The target is the response regulator receiver protein from Anaerohalosphaera lusitana.

Target sequence: MDQMKDSDMSNNILIVDDSVLMRAALKRTIDMVDLEIGSVFEAGDGEEALAVIEKERVDLILSDLNMPNIGGVELVEKLKHDERYAQIPIVVISTESSEVRVEDLMEQGVSDFLHKPFRPNEFRDVLIKNLGVCHGNS

Starting minibinder sequence: PSIEELERRVQELIRELGELAPEPREGSYDFMGMAFEVAALLQRMKRAKEEGDEEAERRYRRLAERAIREMEDFLRYIRSQ

Computed backbone of the complex, before any changes:
Amino acid sequence: MDQMKDSDMSNNILIVDDSVLMRAALKRTIDMVDLEIGSVFEAGDGEEALAVIEKERVDLILSDLNMPNIGGVELVEKLKHDERYAQIPIVVISTESSEVRVEDLMEQGVSDFLHKPFRPNEFRDVLIKNLGVCHGNS
Amino acid sequence: PSIEELERRVQELIRELGELAPEPREGSYDFMGMAFEVAALLQRMKRAKEEGDEEAERRYRRLAERAIREMEDFLRYIRSQ
């Protein structure tokens, strides 16, 4: 029987962005919301993200689109085609986005899209919506 | 300053915000919005530089440096409180 901890039961987040600055900003913003967040993992591209996901329990993925190598679109495709990980909600966070690309990602099963900059309430609502799904026993 | 130096500078400003205002206060989220904006501008600078578009690179640099100064001003304001 696995030990139950707050971090094990909920709210581990993976940030995927090739910019160290962007990851630092997202991590700080997560710290600013008043939610019980477990671990916050980081990856610089989709390949690193896949490696983290295989090693750690991740309840929510926050991903930018514009990354070298495996970008946000490809990462979504890989995760949604793998039944081990297809259930993990993915939120795309971007300062700019193509409406066509956004629509395509939503059709692929992306859970939400959040434009930067965003207000605390907007970010908190996105986190609650997507982590609440992980937390809700249905 | 190089794009990488600007990135490091903003990371330091974010760290300082966390030390000065561990709980969010008025303006903390606007500060983070500026941090996201700088991150995007620096990515555009990299692309412009790779494409040889010197005018775009200079424009993005100016915008990024202005936003960084605003972030610095906010931290000075917090320190004076």
């Amino acid at each position: 029987m696995d030990q139950m901890k707050d971090s094990d039961m909920s709210n581990n987040i993976l940030i995927v962005d090739d910019s160290v600055l962007m990851r630092a900003a997202l991590k700080r913003t997560i710290d600013m919301v008043d939610l019980e967040i477990g671990s916050v993992f980081e990856a610089g591209d989709g390949e690193e993200a896949l490696a983290v996901i295989e090693k750690e329990r991740v309840d929510l993925i926050l991903s930018d689109l514009n990354m070298p190598n495996i970008g946000g679109v490809e990462l979504v495709e890989k995760l949604k085609h793998d039944e081990r990980y297809a259930q993990i909600p993915i939120v795309v966070i971007s300062t700019e986005s193509s409406e066509v690309r956004v629509e395509d990602l939503m059709e692929q099963g992306v859970s939400d899209f959040l434009h930067k900059p965003f207000r605390p309430n907007e970010f908190r609502d996105v986190l609650i919506k997507n982590l609440g799904v992980c937390h809700g026993n249905s | 300053p190089s794009i990488e130096e600007l990135e490091r500078r903003v990371q330091e400003l974010i760290r300082e915000l966390g030390e000065l205002a561990p709980e969010p206060r008025e303006g903390s989220y606007d500060f983070m919005g500026m941090a996201f904006e700088v991150a995007a501008l620096l990515q555009r600078m990299k692309r412009a530089k790779e494409e040889g578009d010197e005018e775009a690179e200079r424009r993005y640099r100016r915008l990024a440096e202005r936003a960084i100064r605003e972030m610095e001003d906010f931290l000075r304001y917090i320190r004076s409180q």

All structures and binding outcomes described here are computed predictions, not laboratory measurements.

## Step 1: Positions 10, 28 and 29

Swapping V10->L, S28->W and Y29->M together makes the design rank far worse than the starting baseline. In the binder's first helix, L10 touches target L21 just as valine did, and in the second, W28 adds packing against target T29 and M32. However, Y29 had packed on target M32 and hydrogen-bonded to its backbone. Methionine has no hydroxyl for that bond and lies against target P120 and N121 instead. This loss may matter, but the three swaps cannot be judged separately.

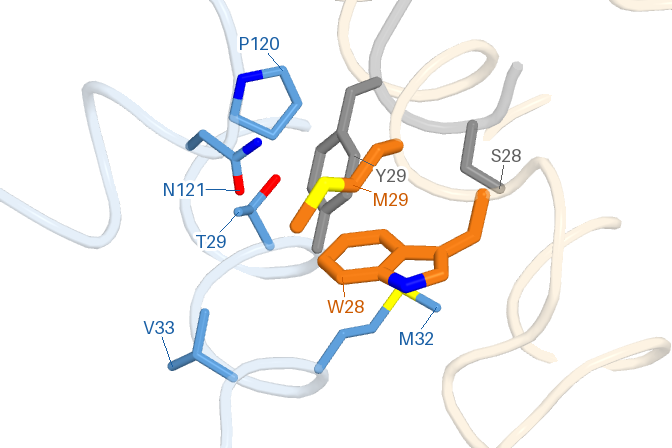
Y29->M and S28->W near target T29, M32 and P120, with old side chains in gray, new ones in orange and target residues in blue. Here and below, any dashes link polar atoms that lie close in one sampled model; the discussion ignores those that don't recur across predictions.

## Step 2: Position 35

With A35->F, the binder is predicted to bind much worse. The alanine in its second helix only grazes target A25, whereas the ring reaches L21, A24 and A25. Binder I14 loses its own contact with A25, which suggests that the ring crowds an occupied space. New contacts from binder Q43 and R44 do not make up the difference.

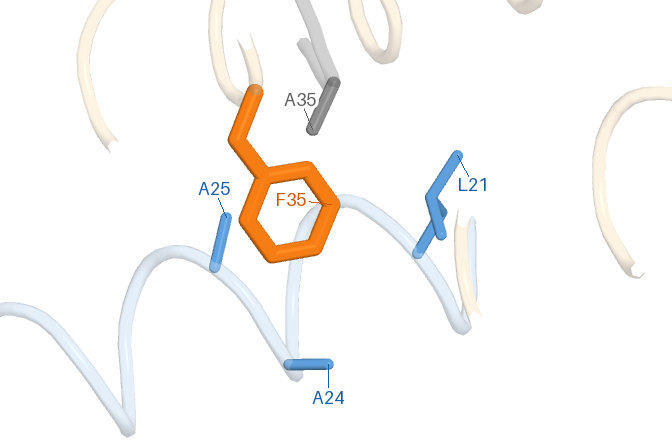
A35->F beside target L21, A24 and A25.

## Step 3: Position 7

E7->L is inferior by the score. The glutamate, early in the first helix, hardly meets target L21. Leucine packs against target V20, and binder V38 gains contact with L21. These hydrophobic pairings look favorable, so the contacts do not explain the decline.

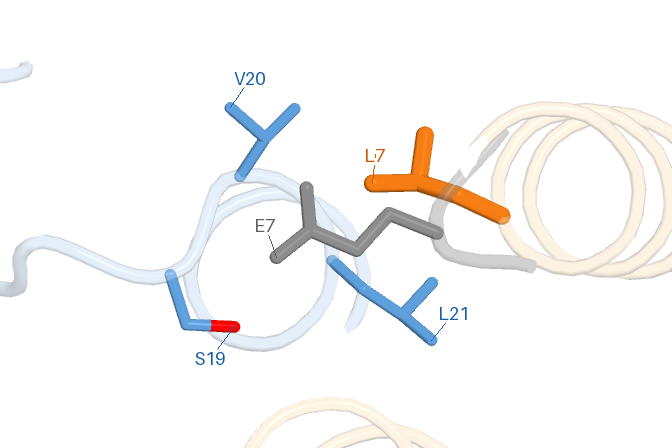
E7->L near target S19, V20 and L21.

## Step 4: Positions 17 and 43

The pair L17->W and Q43->M is expected to reduce affinity sharply. Tryptophan in the first helix skims target R28 as leucine did, adding bulk without further packing. In the second helix, methionine gives up the glutamine's hydrogen bond to target D18 and rests against S19. Either swap could be responsible.

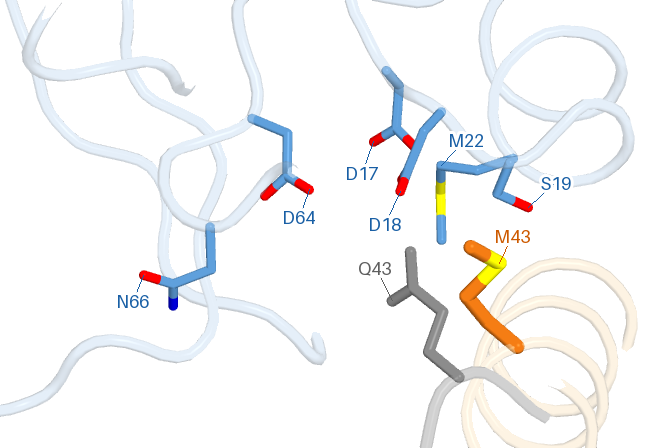
Q43->M near target D18 and S19.

## Step 5: Position 7

E7->M ranks about level with the baseline and is not kept. Like glutamate, methionine makes only glancing contact with target L21. The hydrogen bond from binder Q43 to target D18 disappears at no evident cost, hinting that it contributes little.

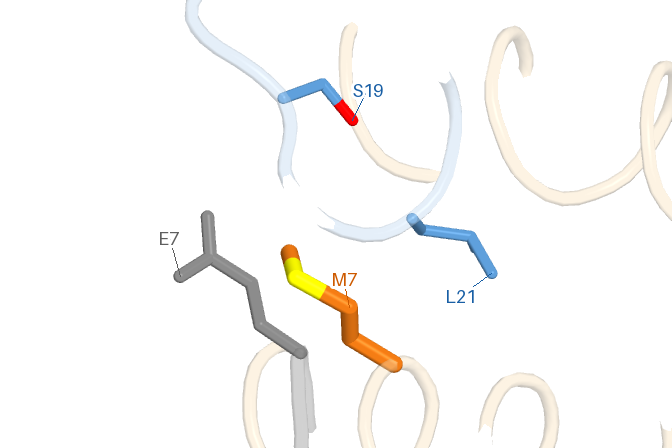
E7->M near target S19 and L21.

## Step 6: Position 11

Q11->V is predicted to bind better, and it becomes the new baseline. Glutamine in the first helix packed only on target L21, while valine reaches V20, L21 and A24. Binder V38 also picks up L21. These three target residues form a nonpolar patch on a helix, which a compact hydrocarbon side chain probably covers better than a flexible amide does.

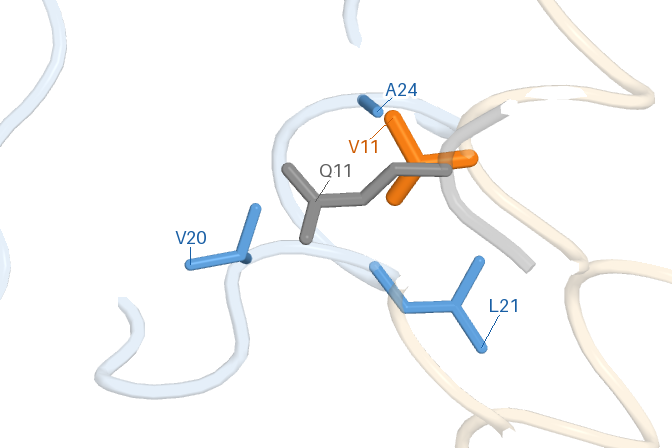
Q11->V against target V20, L21 and A24.

## Step 7: Positions 7 and 37

Together, E7->D and E37->Q rank better, and both are carried forward. In the current baseline, binder E7 packs on target L21, and the shorter aspartate does the same. Position 37, in the second helix, only brushes target P117 with either side chain. The pair removes one negative charge, but the contacts reveal neither why the design improves nor which swap matters.

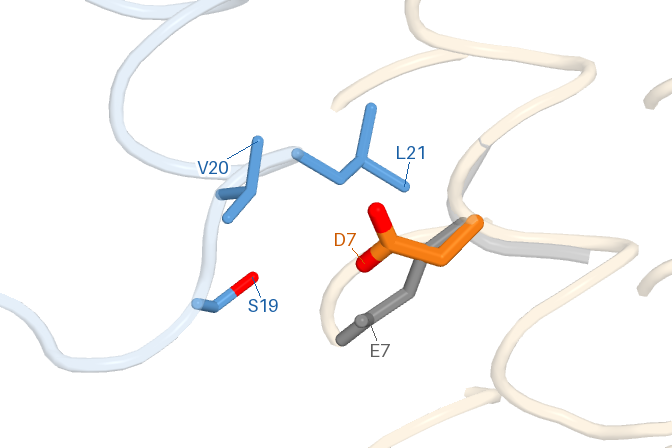
E7->D near target S19, V20 and L21.

## Step 8: Positions 7, 32 and 36

The combination D7->M, M32->Y and F36->M is far inferior by the score. Binder F36 sits in the second helix and spreads across target M22, A25, L26, T29, F118 and P120. Methionine there no longer reaches T29 or P120. Tyrosine at binder position 32 loses target A25, and M7 has only a faint touch on V20 and L21.

The backbone hydrogen bonds from binder loop residues A21 and P22 to target R28 also vanish. Weakened central packing is a plausible cause, though no single swap is isolated.

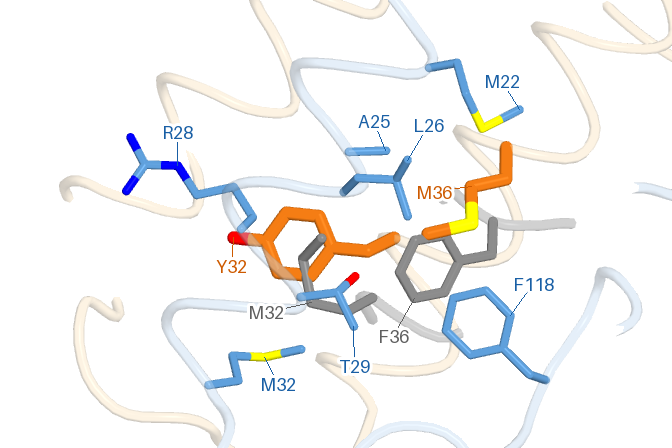
F36->M and M32->Y among target M22, A25, L26, R28, T29, M32 and F118.

## Step 9: Positions 11 and 32

Making V11->N and M32->I gives a design predicted to bind far worse. Polar asparagine scarcely engages the target V20, L21 and A24 patch that valine covered. Isoleucine keeps target R28 and M32 but trades A25 for P120, while binder F36 loses T29 and P120. The result agrees with a preference for nonpolar packing at position 11, although the branched isoleucine may also fit poorly.

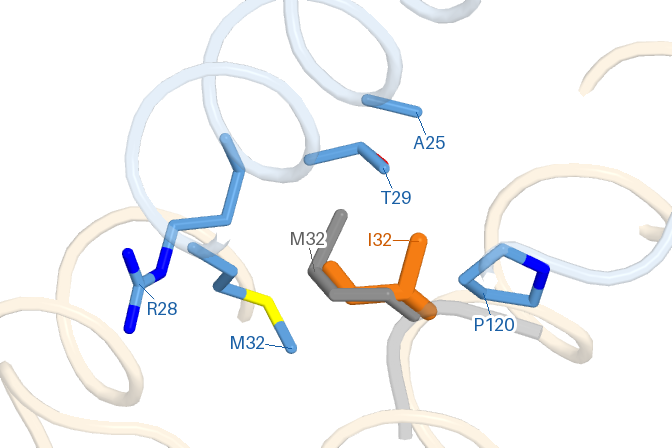
M32->I near target A25, R28, T29, M32 and P120.

## Step 10: Position 36

On its own, F36->H ranks worse. Histidine retains target A25, L26 and F118 and forms a hydrogen bond to T29, but it loses M22 and P120. Binder P22 also drops its bond to target R28, and V38 leaves L21. In this largely hydrophobic site, one new hydrogen bond probably cannot repay the burial of a smaller, polar ring.

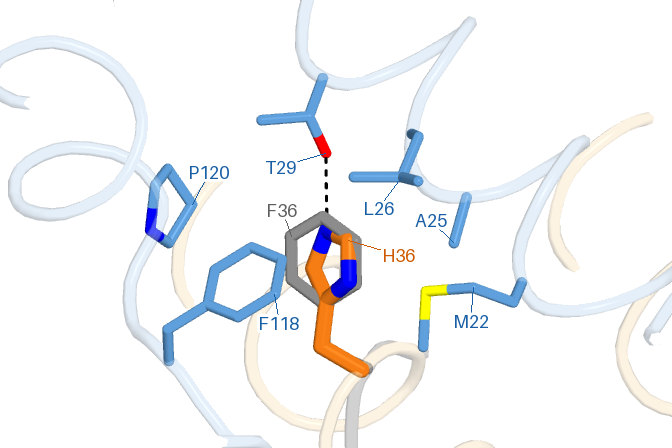
F36->H surrounded by target M22, A25, L26, T29, F118 and P120.

## Step 11: Positions 24 and 39

A large drop in affinity is expected from P24->F with A39->M. Proline in the binder's loop rested on target M32, whereas phenylalanine finds no stable contact. In the second helix, M39 adds target A25 to the alanine's partners, L21 and M22. Both loop hydrogen bonds to target R28 are lost, as is binder V11's contact with A24. Removing the rigid proline may loosen the loop, or methionine may push the helices apart.

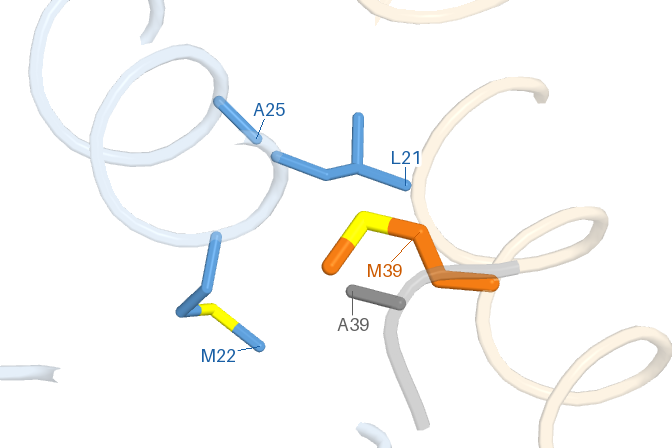
A39->M against target L21, M22 and A25.

## Step 12: Position 35

A35->G is predicted to bind worse. Removing the methyl group ends a light contact with target A25, and binder I14 loses target A24, although binder A40 gains K116. Glycine also tends to destabilize helices. Since phenylalanine fares poorly here too, the position seems to suit a small side chain that supports the helix.

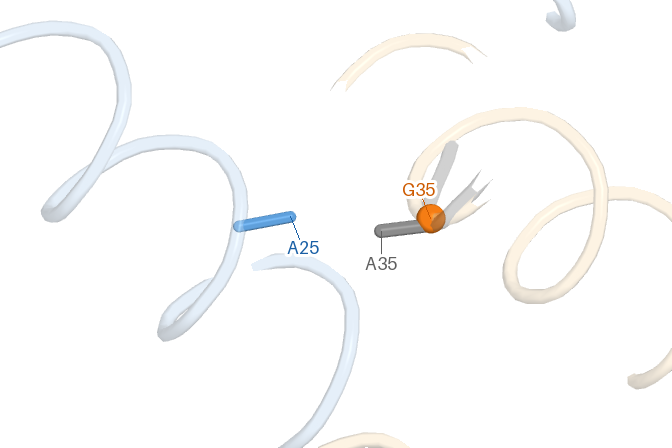
A35->G opposite target A25.

## Step 13: Positions 3, 40 and 43

The set I3->V, A40->V and Q43->E is superior by the score, and all three swaps enter the baseline. Binder position 3 has no lasting target contact before or after. At position 40, alanine reached only target P117, while valine packs on the loop residues T95, K116 and P117. Q43, by now hydrogen-bonded to target K116, becomes a glutamate that only grazes T95 and K116. Binder F36 loses P120. The wider reach of valine is a likely explanation for the gain, but it is not tested alone.

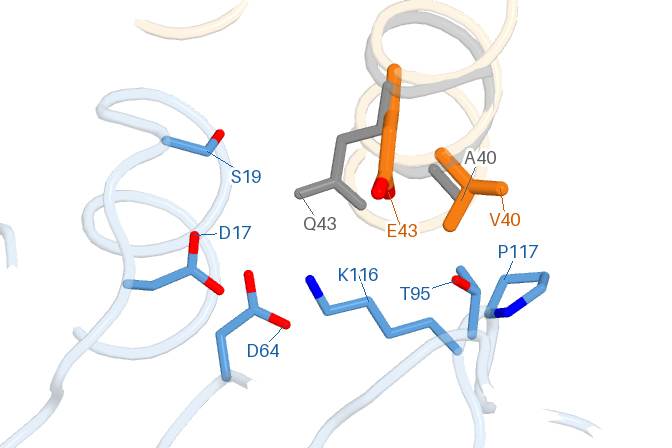
Q43->E and A40->V near target T95, K116 and P117.

## Step 14: Positions 7, 32 and 43

With D7->S, M32->Q and E43->R, the design ranks far worse. Serine retains little of the contact with target L21. Glutamine replaces methionine's packing on target A25 with hydrogen bonds to the A25 backbone and to T29. Arginine forms salt bridges with target D17, D18 and D64, while binder V40 loses P117. Polar groups must shed water to make such bonds, which may cancel their benefit, though the cost cannot be assigned to one swap.

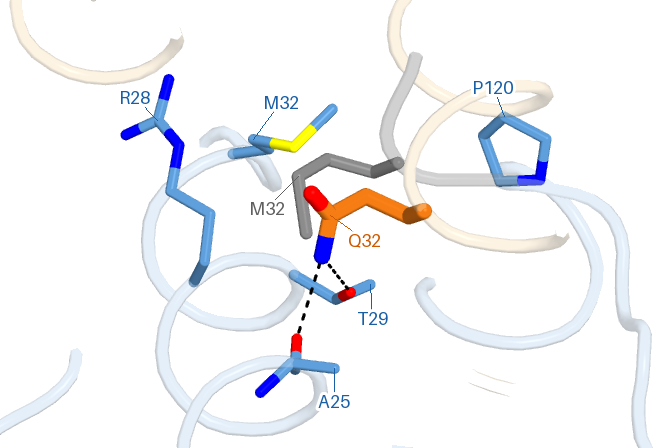
M32->Q near target A25, R28, T29 and M32.

## Step 15: Position 29

Y29->F leaves predicted binding essentially unchanged, so the baseline keeps tyrosine. Phenylalanine loses the hydrogen bond to the target M32 backbone but still packs on M32 and P120. Elsewhere, binder F36 regains P120 and V40 loses T95. The hydroxyl appears dispensable, so the loss of its bond alone is unlikely to explain step 1.

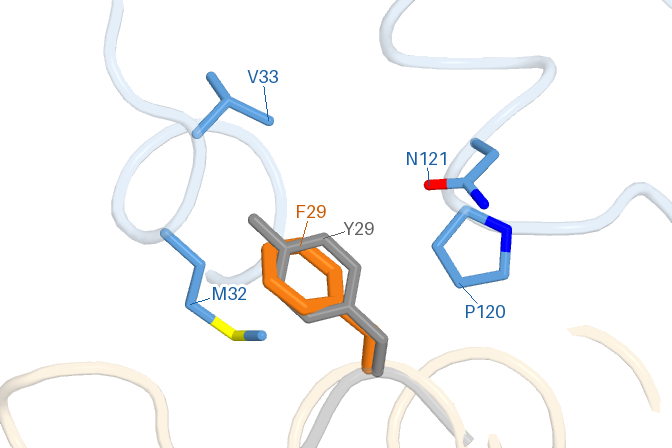
Y29->F beside target M32 and P120.

## Step 16: Position 21

A21->H makes little difference to the ranking and is not adopted. This binder loop residue hydrogen-bonds to target R28 through its backbone, and histidine preserves that bond. The larger side chain adds no contact, which probably explains the tolerance.

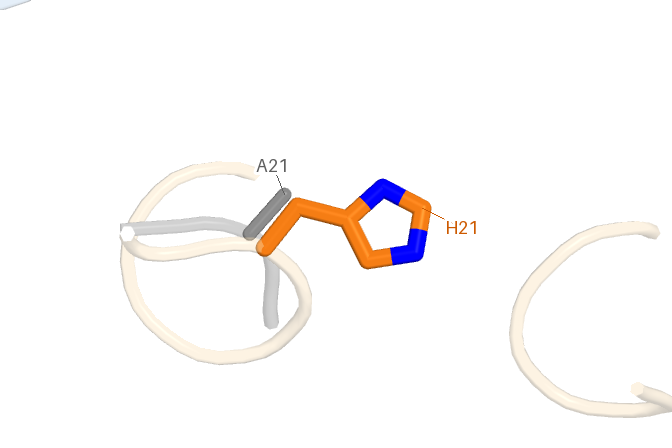
A21->H in close-up, with no target residue near enough to be drawn.

## Step 17: Position 43

By the score, E43->D is roughly equal to the baseline, which stays in place. Glutamate only brushed target T95 and K116, and the shorter aspartate has no persistent contact, while binder F36 regains P120. Direct contact from this acidic side chain seems to count for little.

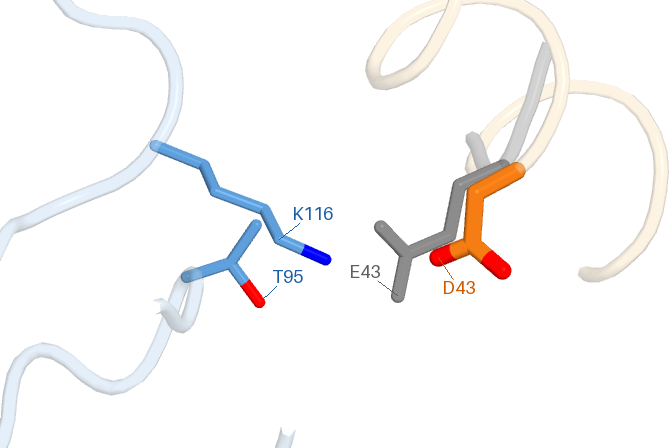
E43->D near target T95 and K116.

## What the predictions favor

The best design is the one from step 13. It carries I3->V, E7->D, Q11->V, E37->Q, A40->V and Q43->E, and ranks far better than the start, with a confidently predicted interface.

Final sequence: PSVEELDRRVVELIRELGELAPEPREGSYDFMGMAFQVAVLLERMKRAKEEGDEEAERRYRRLAERAIREMEDFLRYIRSQ

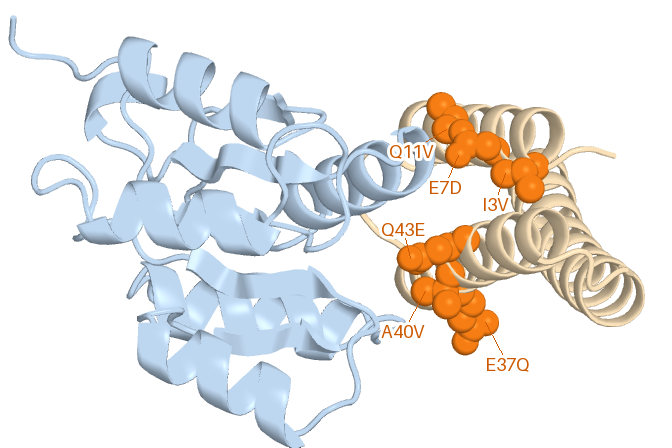
The final complex, with the target in pale blue, the binder in pale orange and side chains that differ from the start as orange spheres.

The predictions favor closely fitted nonpolar packing along the target helix that runs from V20 to M32. On the binder's first helix, V10 and I14 flank position 11, where valine outperforms glutamine on the V20, L21 and A24 patch. On the second helix, phenylalanine is the best residue tried at 36, against target M22, A25, L26 and F118. Binder position 29 accepts either tyrosine or phenylalanine. Methionine at binder position 32 is worth keeping, although its replacements are tested only alongside other swaps.

Small side chains appear to suit the close approaches, with alanine at binder position 35 and, less certainly, alanine at 39 and valine at 40. The best design also retains the binder loop's P24 contact with target M32 and its backbone hydrogen bonds to target R28. Binder positions 21 and 43 tolerate some variation.

The predictions argue against a bulky ring or glycine at binder position 35, histidine at 36 and leucine at 7. They also warn against judging a swap by its new contacts alone, since added packing, hydrogen bonds and salt bridges all appear in designs that rank worse.